Student: What surface does this minibinder cover on its target, a DUF4375 domain-containing protein from Mongoliibacter?

Target: MNNEKKFDLAFWESSYSFFKKYYQQKNEVLRLFEEVSNSFPVENQKQYFTFTKGNKVSQGYNLDGFPYQVLDLVRDFDSQQGFNVRIMNWVGKGLFIFVYVGWDLTESFLENLSGSKDLPNAYLGIHPFRYSEIIRESKETKKTIDQSNQEDISVFWESIDLQERFDENLNILVDKINRAFEYTR

Starting binder: MSERRIIRISRKQLEALKKKLGEEVNVSETGDLGGPVNVVKAPDNPDYFYIDLDKMDDFAEFAVLKVLEKV

Here is the predicted structure of the unmutated complex.
Amino acid sequence: MNNEKKFDLAFWESSYSFFKKYYQQKNEVLRLFEEVSNSFPVENQKQYFTFTKGNKVSQGYNLDGFPYQVLDLVRDFDSQQGFNVRIMNWVGKGLFIFVYVGWDLTESFLENLSGSKDLPNAYLGIHPFRYSEIIRESKETKKTIDQSNQEDISVFWESIDLQERFDENLNILVDKINRAFEYTR
Amino acid sequence: MSERRIIRISRKQLEALKKKLGEEVNVSETGDLGGPVNVVKAPDNPDYFYIDLDKMDDFAEFAVLKVLEKV
């Protein structure tokens, strides 16, 4: 018979204000992502991309045990010619921009990034969908001279510091996405 | 009303998903775990699992289908 105490009652008794605040804060993030999305209508994306599925805001409560909110732009997931920008708030882990570049486009994208401080982290490994590996095993983009060996999507990414003011976060994200799109020219 | 897209996968396919996608894959007996890829054990057969493709975002669906076409 298992008599082990499994529940931390003090945690549960004190959790009310945390979850009320969390719910309010995550809805501010979702509102932010919707406003960022509104700055990039599909018609404007067609200046850069022959194919675009437009934008999508989504969320979940369990990525490695932590909640997350996501904005995707372009949503072309082809391994060779695809392009997507993902803004992800991985609650407890950070706010990130991930730029997914098909392997046919990666060399040109790297050339366009040269001399820039944007997207300082590059993941060219074999698991472009594993976020912990992407964050742990990336190389500096400026020092990346080796192309992906896997004929798969490359990931260029940056950690973003969330600001207290909504309009400041909006301007930062819009600016980072605009620059990511310009590197595809 | 659109048709639900639920696929059945084998244990070998599940292990391939876990290997390729890592923390994005959650497995349970009860279903919606709130993650990017939620895999439900078949209640009457330990060798089969289900994924509801309509409950994941486009990126997760693409990643799942890409892995499964190689297995």

Tutor: It covers several strands and the surrounding loops, where aromatic side chains lie among charged ones. All structures and binding outcomes here are computed rather than measured.

Student: Consider L21M, in the binder's first helix, where leucine rests against target Phe129. Does it raise, lower, or preserve predicted binding?

Tutor: It raises predicted binding greatly, and this mutant becomes the running best. Methionine only grazes target Phe129 and Arg130, but binder Lys70 gains a salt bridge to target Asp152, while binder Asp58 nears the like-charged target Asp72. Perhaps the flexible side chain lets the binder settle differently.

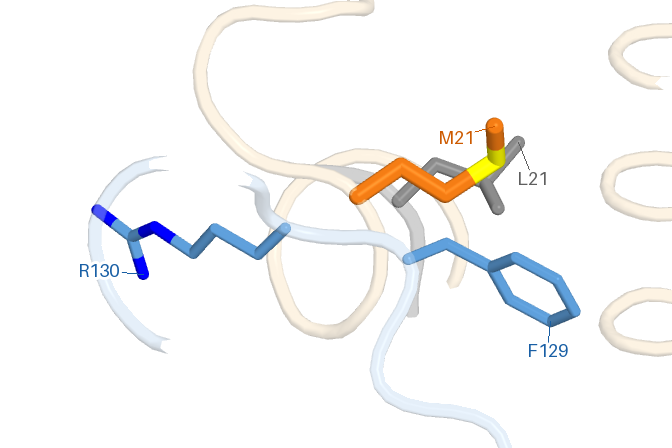
L21M beside target Phe129 and Arg130, with the old side chain gray, the new one orange and target residues blue. These views use one predicted model apiece and draw its polar contacts as dashes; only those that persist from model to model count as bonds in the text.

Student: Suppose K19Y is introduced in that helix, where lysine brushes target Arg130. What happens?

Tutor: Binding is expected to weaken, so lysine stays. Tyrosine's backbone hydrogen-bonds to target Arg130, and binder Asp58 gains a salt bridge to target Lys56, so the contacts don't explain the decline.

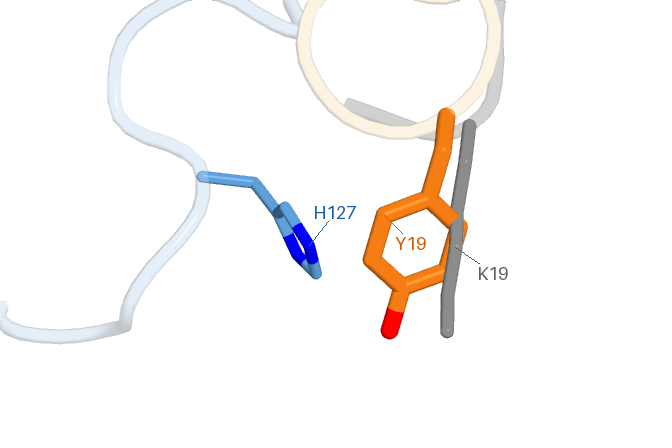
K19Y beside target His127.

Student: Summarise the consequence of K20L+F62L+A63L. Binder Lys20 skims target His127, Phe129 and Arg130. In the second helix, Phe62 meets target Phe77 and Phe129, and Ala63 also meets the latter.

Tutor: Sharply reduced predicted binding, with no reliable placement of the binder. Losing an aromatic ring or crowding target Phe129 could be responsible, but the substitutions aren't separated.

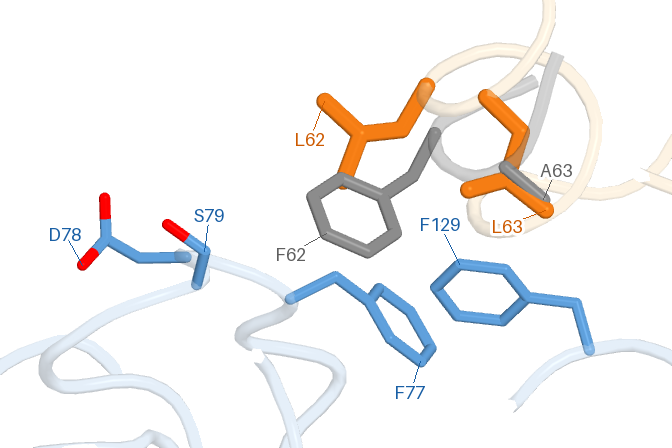
F62L+A63L beside target Phe77, Asp78, Ser79 and Phe129.

Student: What's the verdict on E23R? This loop glutamate lies against target Leu63, Asp64 and Trp90, forms a salt bridge with Arg130, and hydrogen-bonds to Ser132 and the backbone of Tyr131 and Ser132.

Tutor: Unfavorable: much weaker predicted binding, and no trustworthy pose. Arginine probably cannot replace a carboxylate that accepts backbone hydrogen bonds, and it may repel target Arg130.

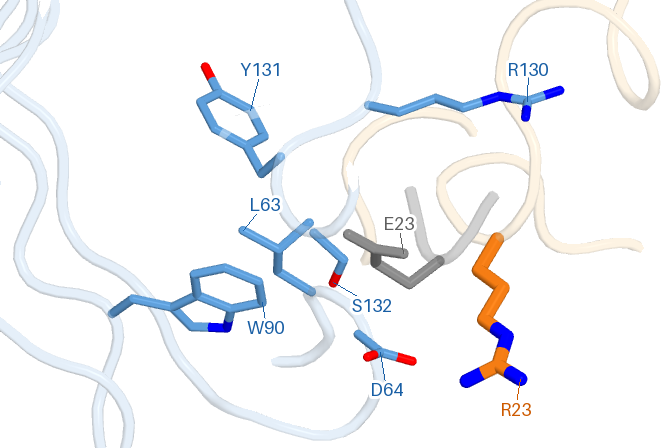
E23R among target Leu63, Asp64, Trp90, Arg130, Tyr131 and Ser132.

Student: True or false: M21L+N26Q+Y50E is predicted to bind less tightly than the running best. Binder Met21 grazes target Phe129 and Arg130. On the binder's strands, Asn26 hydrogen-bonds to target Asn62, and Tyr50 has no consistent contact.

Tutor: True, it is predicted to bind far less tightly, with the binding mode unresolved. Undoing the methionine gain plausibly contributes, though the other substitutions may too.

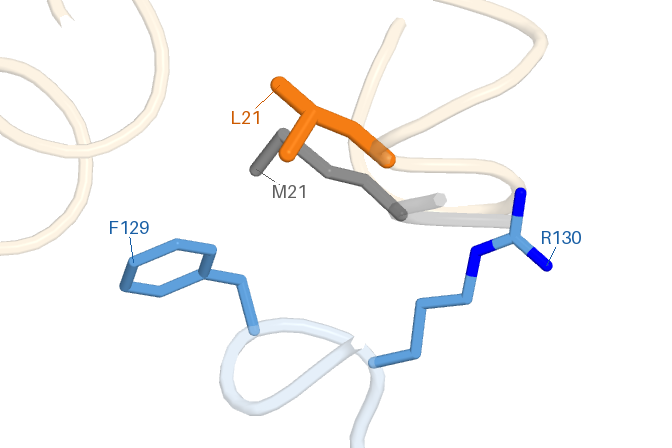
M21L beside target Phe129 and Arg130.

Student: Tell me plainly whether D58E helps or harms. This second-helix aspartate forms salt bridges with target Lys53 and Arg75, touches Phe77 and sits near Asp72.

Tutor: It harms predicted binding severely, leaving no dependable pose. The charge is unchanged, so the extra methylene probably pushes the carboxylate out of register with its partners.

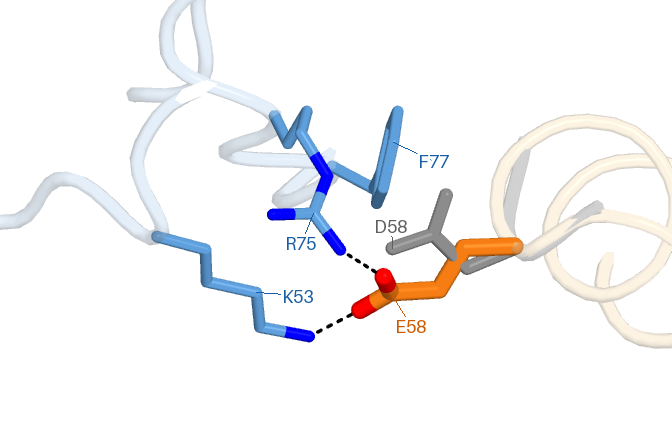
D58E beside target Lys53, Arg75 and Phe77.

Student: Consider G34L, at a loop glycine whose backbone hydrogen-bonds to that of target Tyr61 and Asn62. Does modelled binding rise, fall, or hold?

Tutor: It is predicted to fall steeply. Leucine keeps the bond to target Tyr61, but both it and binder Leu33 lose theirs to target Asn62. The loop likely needs glycine's small size or backbone freedom.

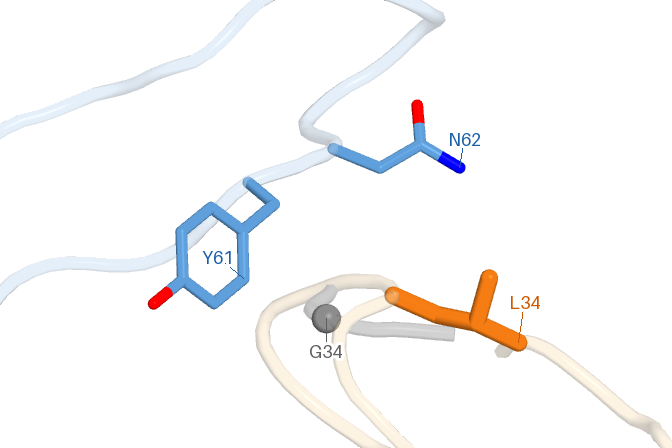
G34L beside target Tyr61 and Asn62.

Student: Suppose K66H is introduced in the second helix, where lysine hydrogen-bonds to target Ser79 and pairs with Asp152. What happens?

Tutor: Binding is expected to improve, and K66H joins L21M in the running best. Histidine hydrogen-bonds to target Asp152 and leans on Phe129, so its polar ring seems suited to serving both neighbors.

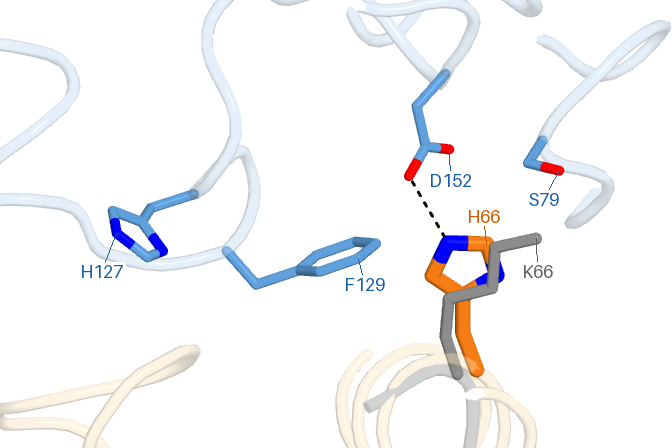
K66H among target Ser79, His127, Phe129 and Asp152.

Student: Summarise the consequence of E24S+N26Y+D32N. Binder Glu24, in a loop, touches target Tyr131; Asn26 hydrogen-bonds to target Asn62; and the binder's loop residue Asp32 has no lasting contact.

Tutor: Enhanced predicted binding, so all three carry forward. Binder Tyr26 lies against target Asn62 and hydrogen-bonds to the target's Asp64 backbone. In the binder's loops, Ser24 makes only glancing contacts, Asn32 stays free, and Glu23 gains packing against target Tyr131. The added packing may help, but no single substitution earns the credit.

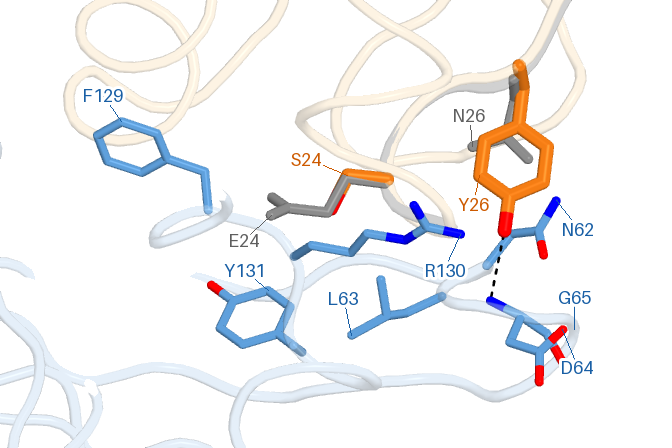
E24S+N26Y near target Asn62, Leu63, Asp64, Phe129 and Tyr131.

Student: What's the verdict on S24P+Y26F+P36V? Binder Ser24 skims target Leu63, Phe129 and Tyr131; binder Tyr26 engages target Asn62 and Asp64; and the loop proline rests on target Leu63 and Tyr68.

Tutor: Unfavorable: much weaker modelled binding. Valine keeps the old proline's partners, and the new proline meets target Leu63 and Tyr131. Phenylalanine, however, loses the hydrogen bond and hardly reaches target Asn62, to which binder Leu33 no longer bonds. Relocating a proline may distort the backbone, though the causes are entangled.

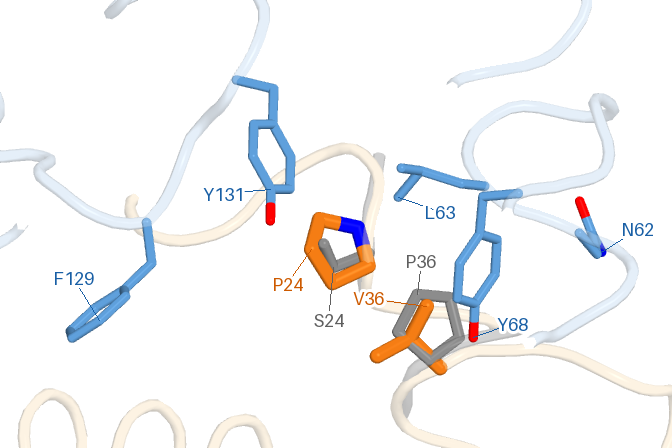
S24P+P36V near target Asn62, Leu63, Tyr68, Phe129 and Tyr131.

Student: True or false: Y26L alone, replacing that tyrosine against target Asn62 and Asp64, is expected to bind less tightly than the running best.

Tutor: False; predicted binding is roughly equal, and tyrosine stays. Leucine still contacts target Asn62, and binder Asp57 gains a hydrogen bond to target Ser58. Tyrosine's own hydrogen bond therefore appears dispensable.

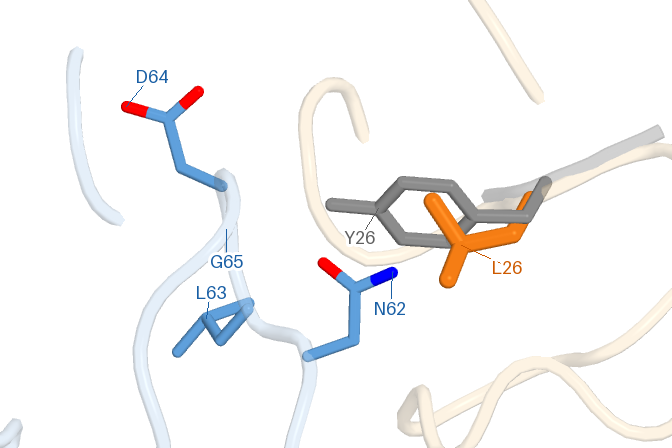
Y26L beside target Asn62, Leu63, Asp64 and Gly65.

Student: Tell me plainly whether K19V helps or harms. The lysine's backbone now hydrogen-bonds to target Arg130.

Tutor: It harms predicted binding, although that bond survives. Since tyrosine also fares worse here, lysine's charge or its greater liking for helices may matter.

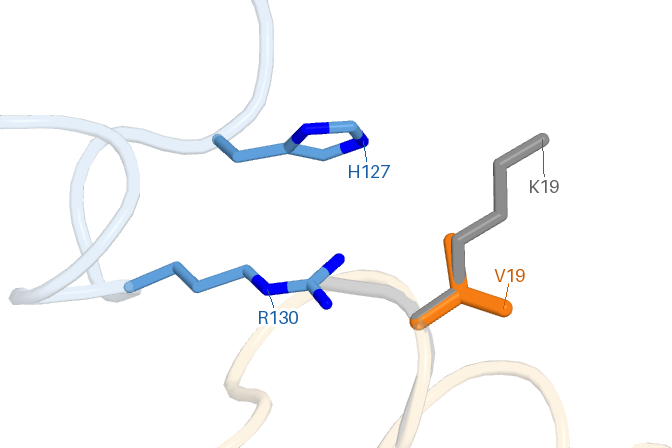
K19V beside target His127 and Arg130.

Student: Consider L33V, where the binder's loop backbone hydrogen-bonds to target Asn62. Does it raise, lower, or preserve computed binding?

Tutor: It preserves predicted binding, and leucine is kept. Valine makes the same bond, presumably because either side chain allows that backbone geometry.

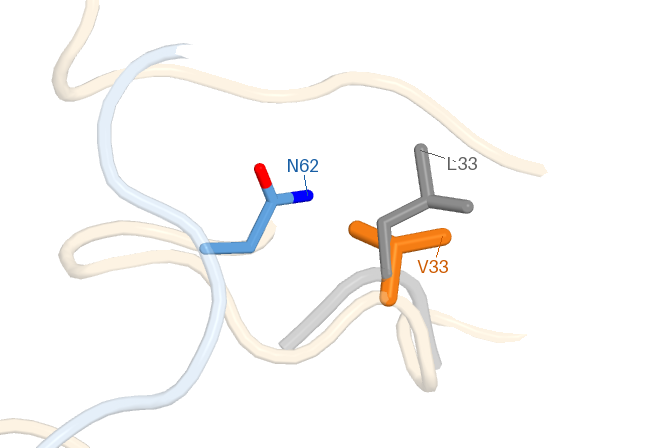
L33V beside target Asn62.

Student: Suppose D58R+A63S+K70M is introduced in the second helix. The aspartate pairs with target Lys53 and Arg75, the alanine touches target Phe129, and the lysine pairs with target Asp152. What happens?

Tutor: Binding is expected to weaken drastically, and no convincing pose emerges. Arginine facing positive charges is a likely culprit, but a polar serine against the ring, or losing lysine's salt bridge, could contribute.

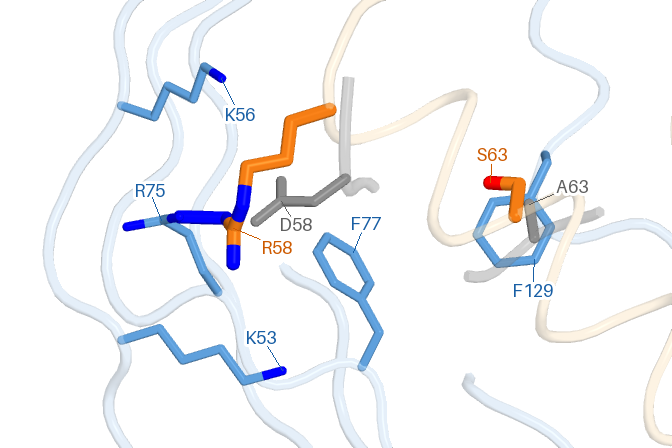
D58R+A63S near target Lys53, Lys56, Arg75, Phe77 and Phe129.

Student: Summarise the consequence of G22Q+E23N+F62L. The loop glycine brushes target Arg130, the glutamate hydrogen-bonds to target Tyr131 and Ser132, and the phenylalanine nestles among target Phe77, Asp78, Phe129 and Ile153.

Tutor: Greatly reduced predicted binding, with placement too uncertain to read contacts. The shorter, neutral asparagine may miss glutamate's hydrogen bonds, and leucine may fill the aromatic site poorly, but none of the three is isolated.

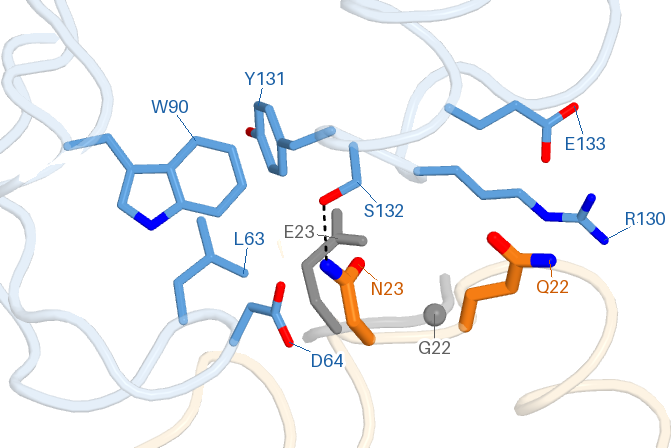
G22Q+E23N near target Asp64, Trp90, Arg130, Tyr131 and Ser132.

Student: What's the verdict on H66K, where histidine touches target Phe129 and hydrogen-bonds to Asp152?

Tutor: Unfavorable: far weaker predicted binding. Lysine merely grazes target Glu151. Binder Lys20 loses its hydrogen bond to the target's Ile126 backbone, and binder Glu23 loses packing against target Trp90 and Tyr131. Histidine may thus help seat the wider interface.

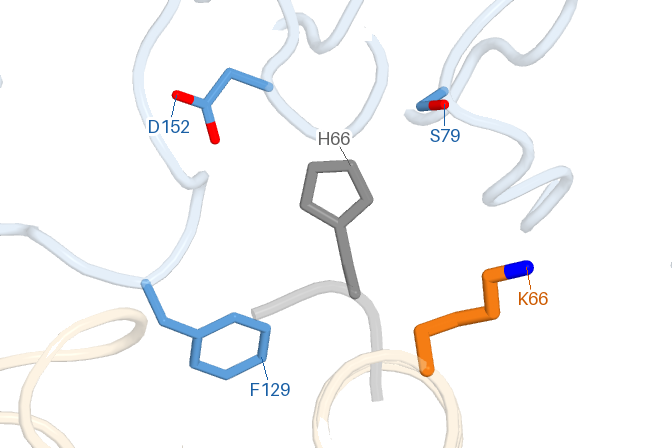
H66K beside target Ser79, Phe129 and Asp152.

Student: Which design is best overall?

Tutor: The one carrying L21M+E24S+N26Y+D32N+K66H. It is predicted to bind far better than the start, with a confidently modelled interface.

Final binder: MSERRIIRISRKQLEALKKKMGESVYVSETGNLGGPVNVVKAPDNPDYFYIDLDKMDDFAEFAVLHVLEKV

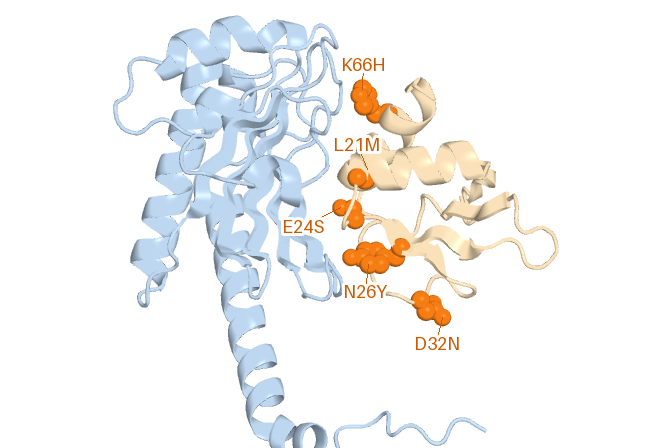
The final complex, with the target pale blue, the binder pale orange and side chains that differ from the start as orange spheres.

Student: So what does this target want from a binder?

Tutor: The predictions favor a hydrophobic center around target Phe77 and Phe129, supplied here by binder Phe59, Phe62 and Ala63, although none of those is varied alone. Two acidic binder residues flank it: Glu23, accepting hydrogen bonds from target Tyr131 and Ser132, and the short Asp58, facing target Lys53 and Arg75. Binder Gly34 lets its loop pair with the target's backbone.

Elsewhere on the binder, they favor flexible methionine at 21, lysine at 19, and histidine at 66 to span target Phe129 and Asp152. Position 26 accepts tyrosine or leucine, and 33 leucine or valine. They argue against reversing the charge at 23, lengthening the acid at 58 or adding bulk at 34. Less certainly, since those substitutions come in groups, they also disfavor removing the ring at 62 or moving the loop proline.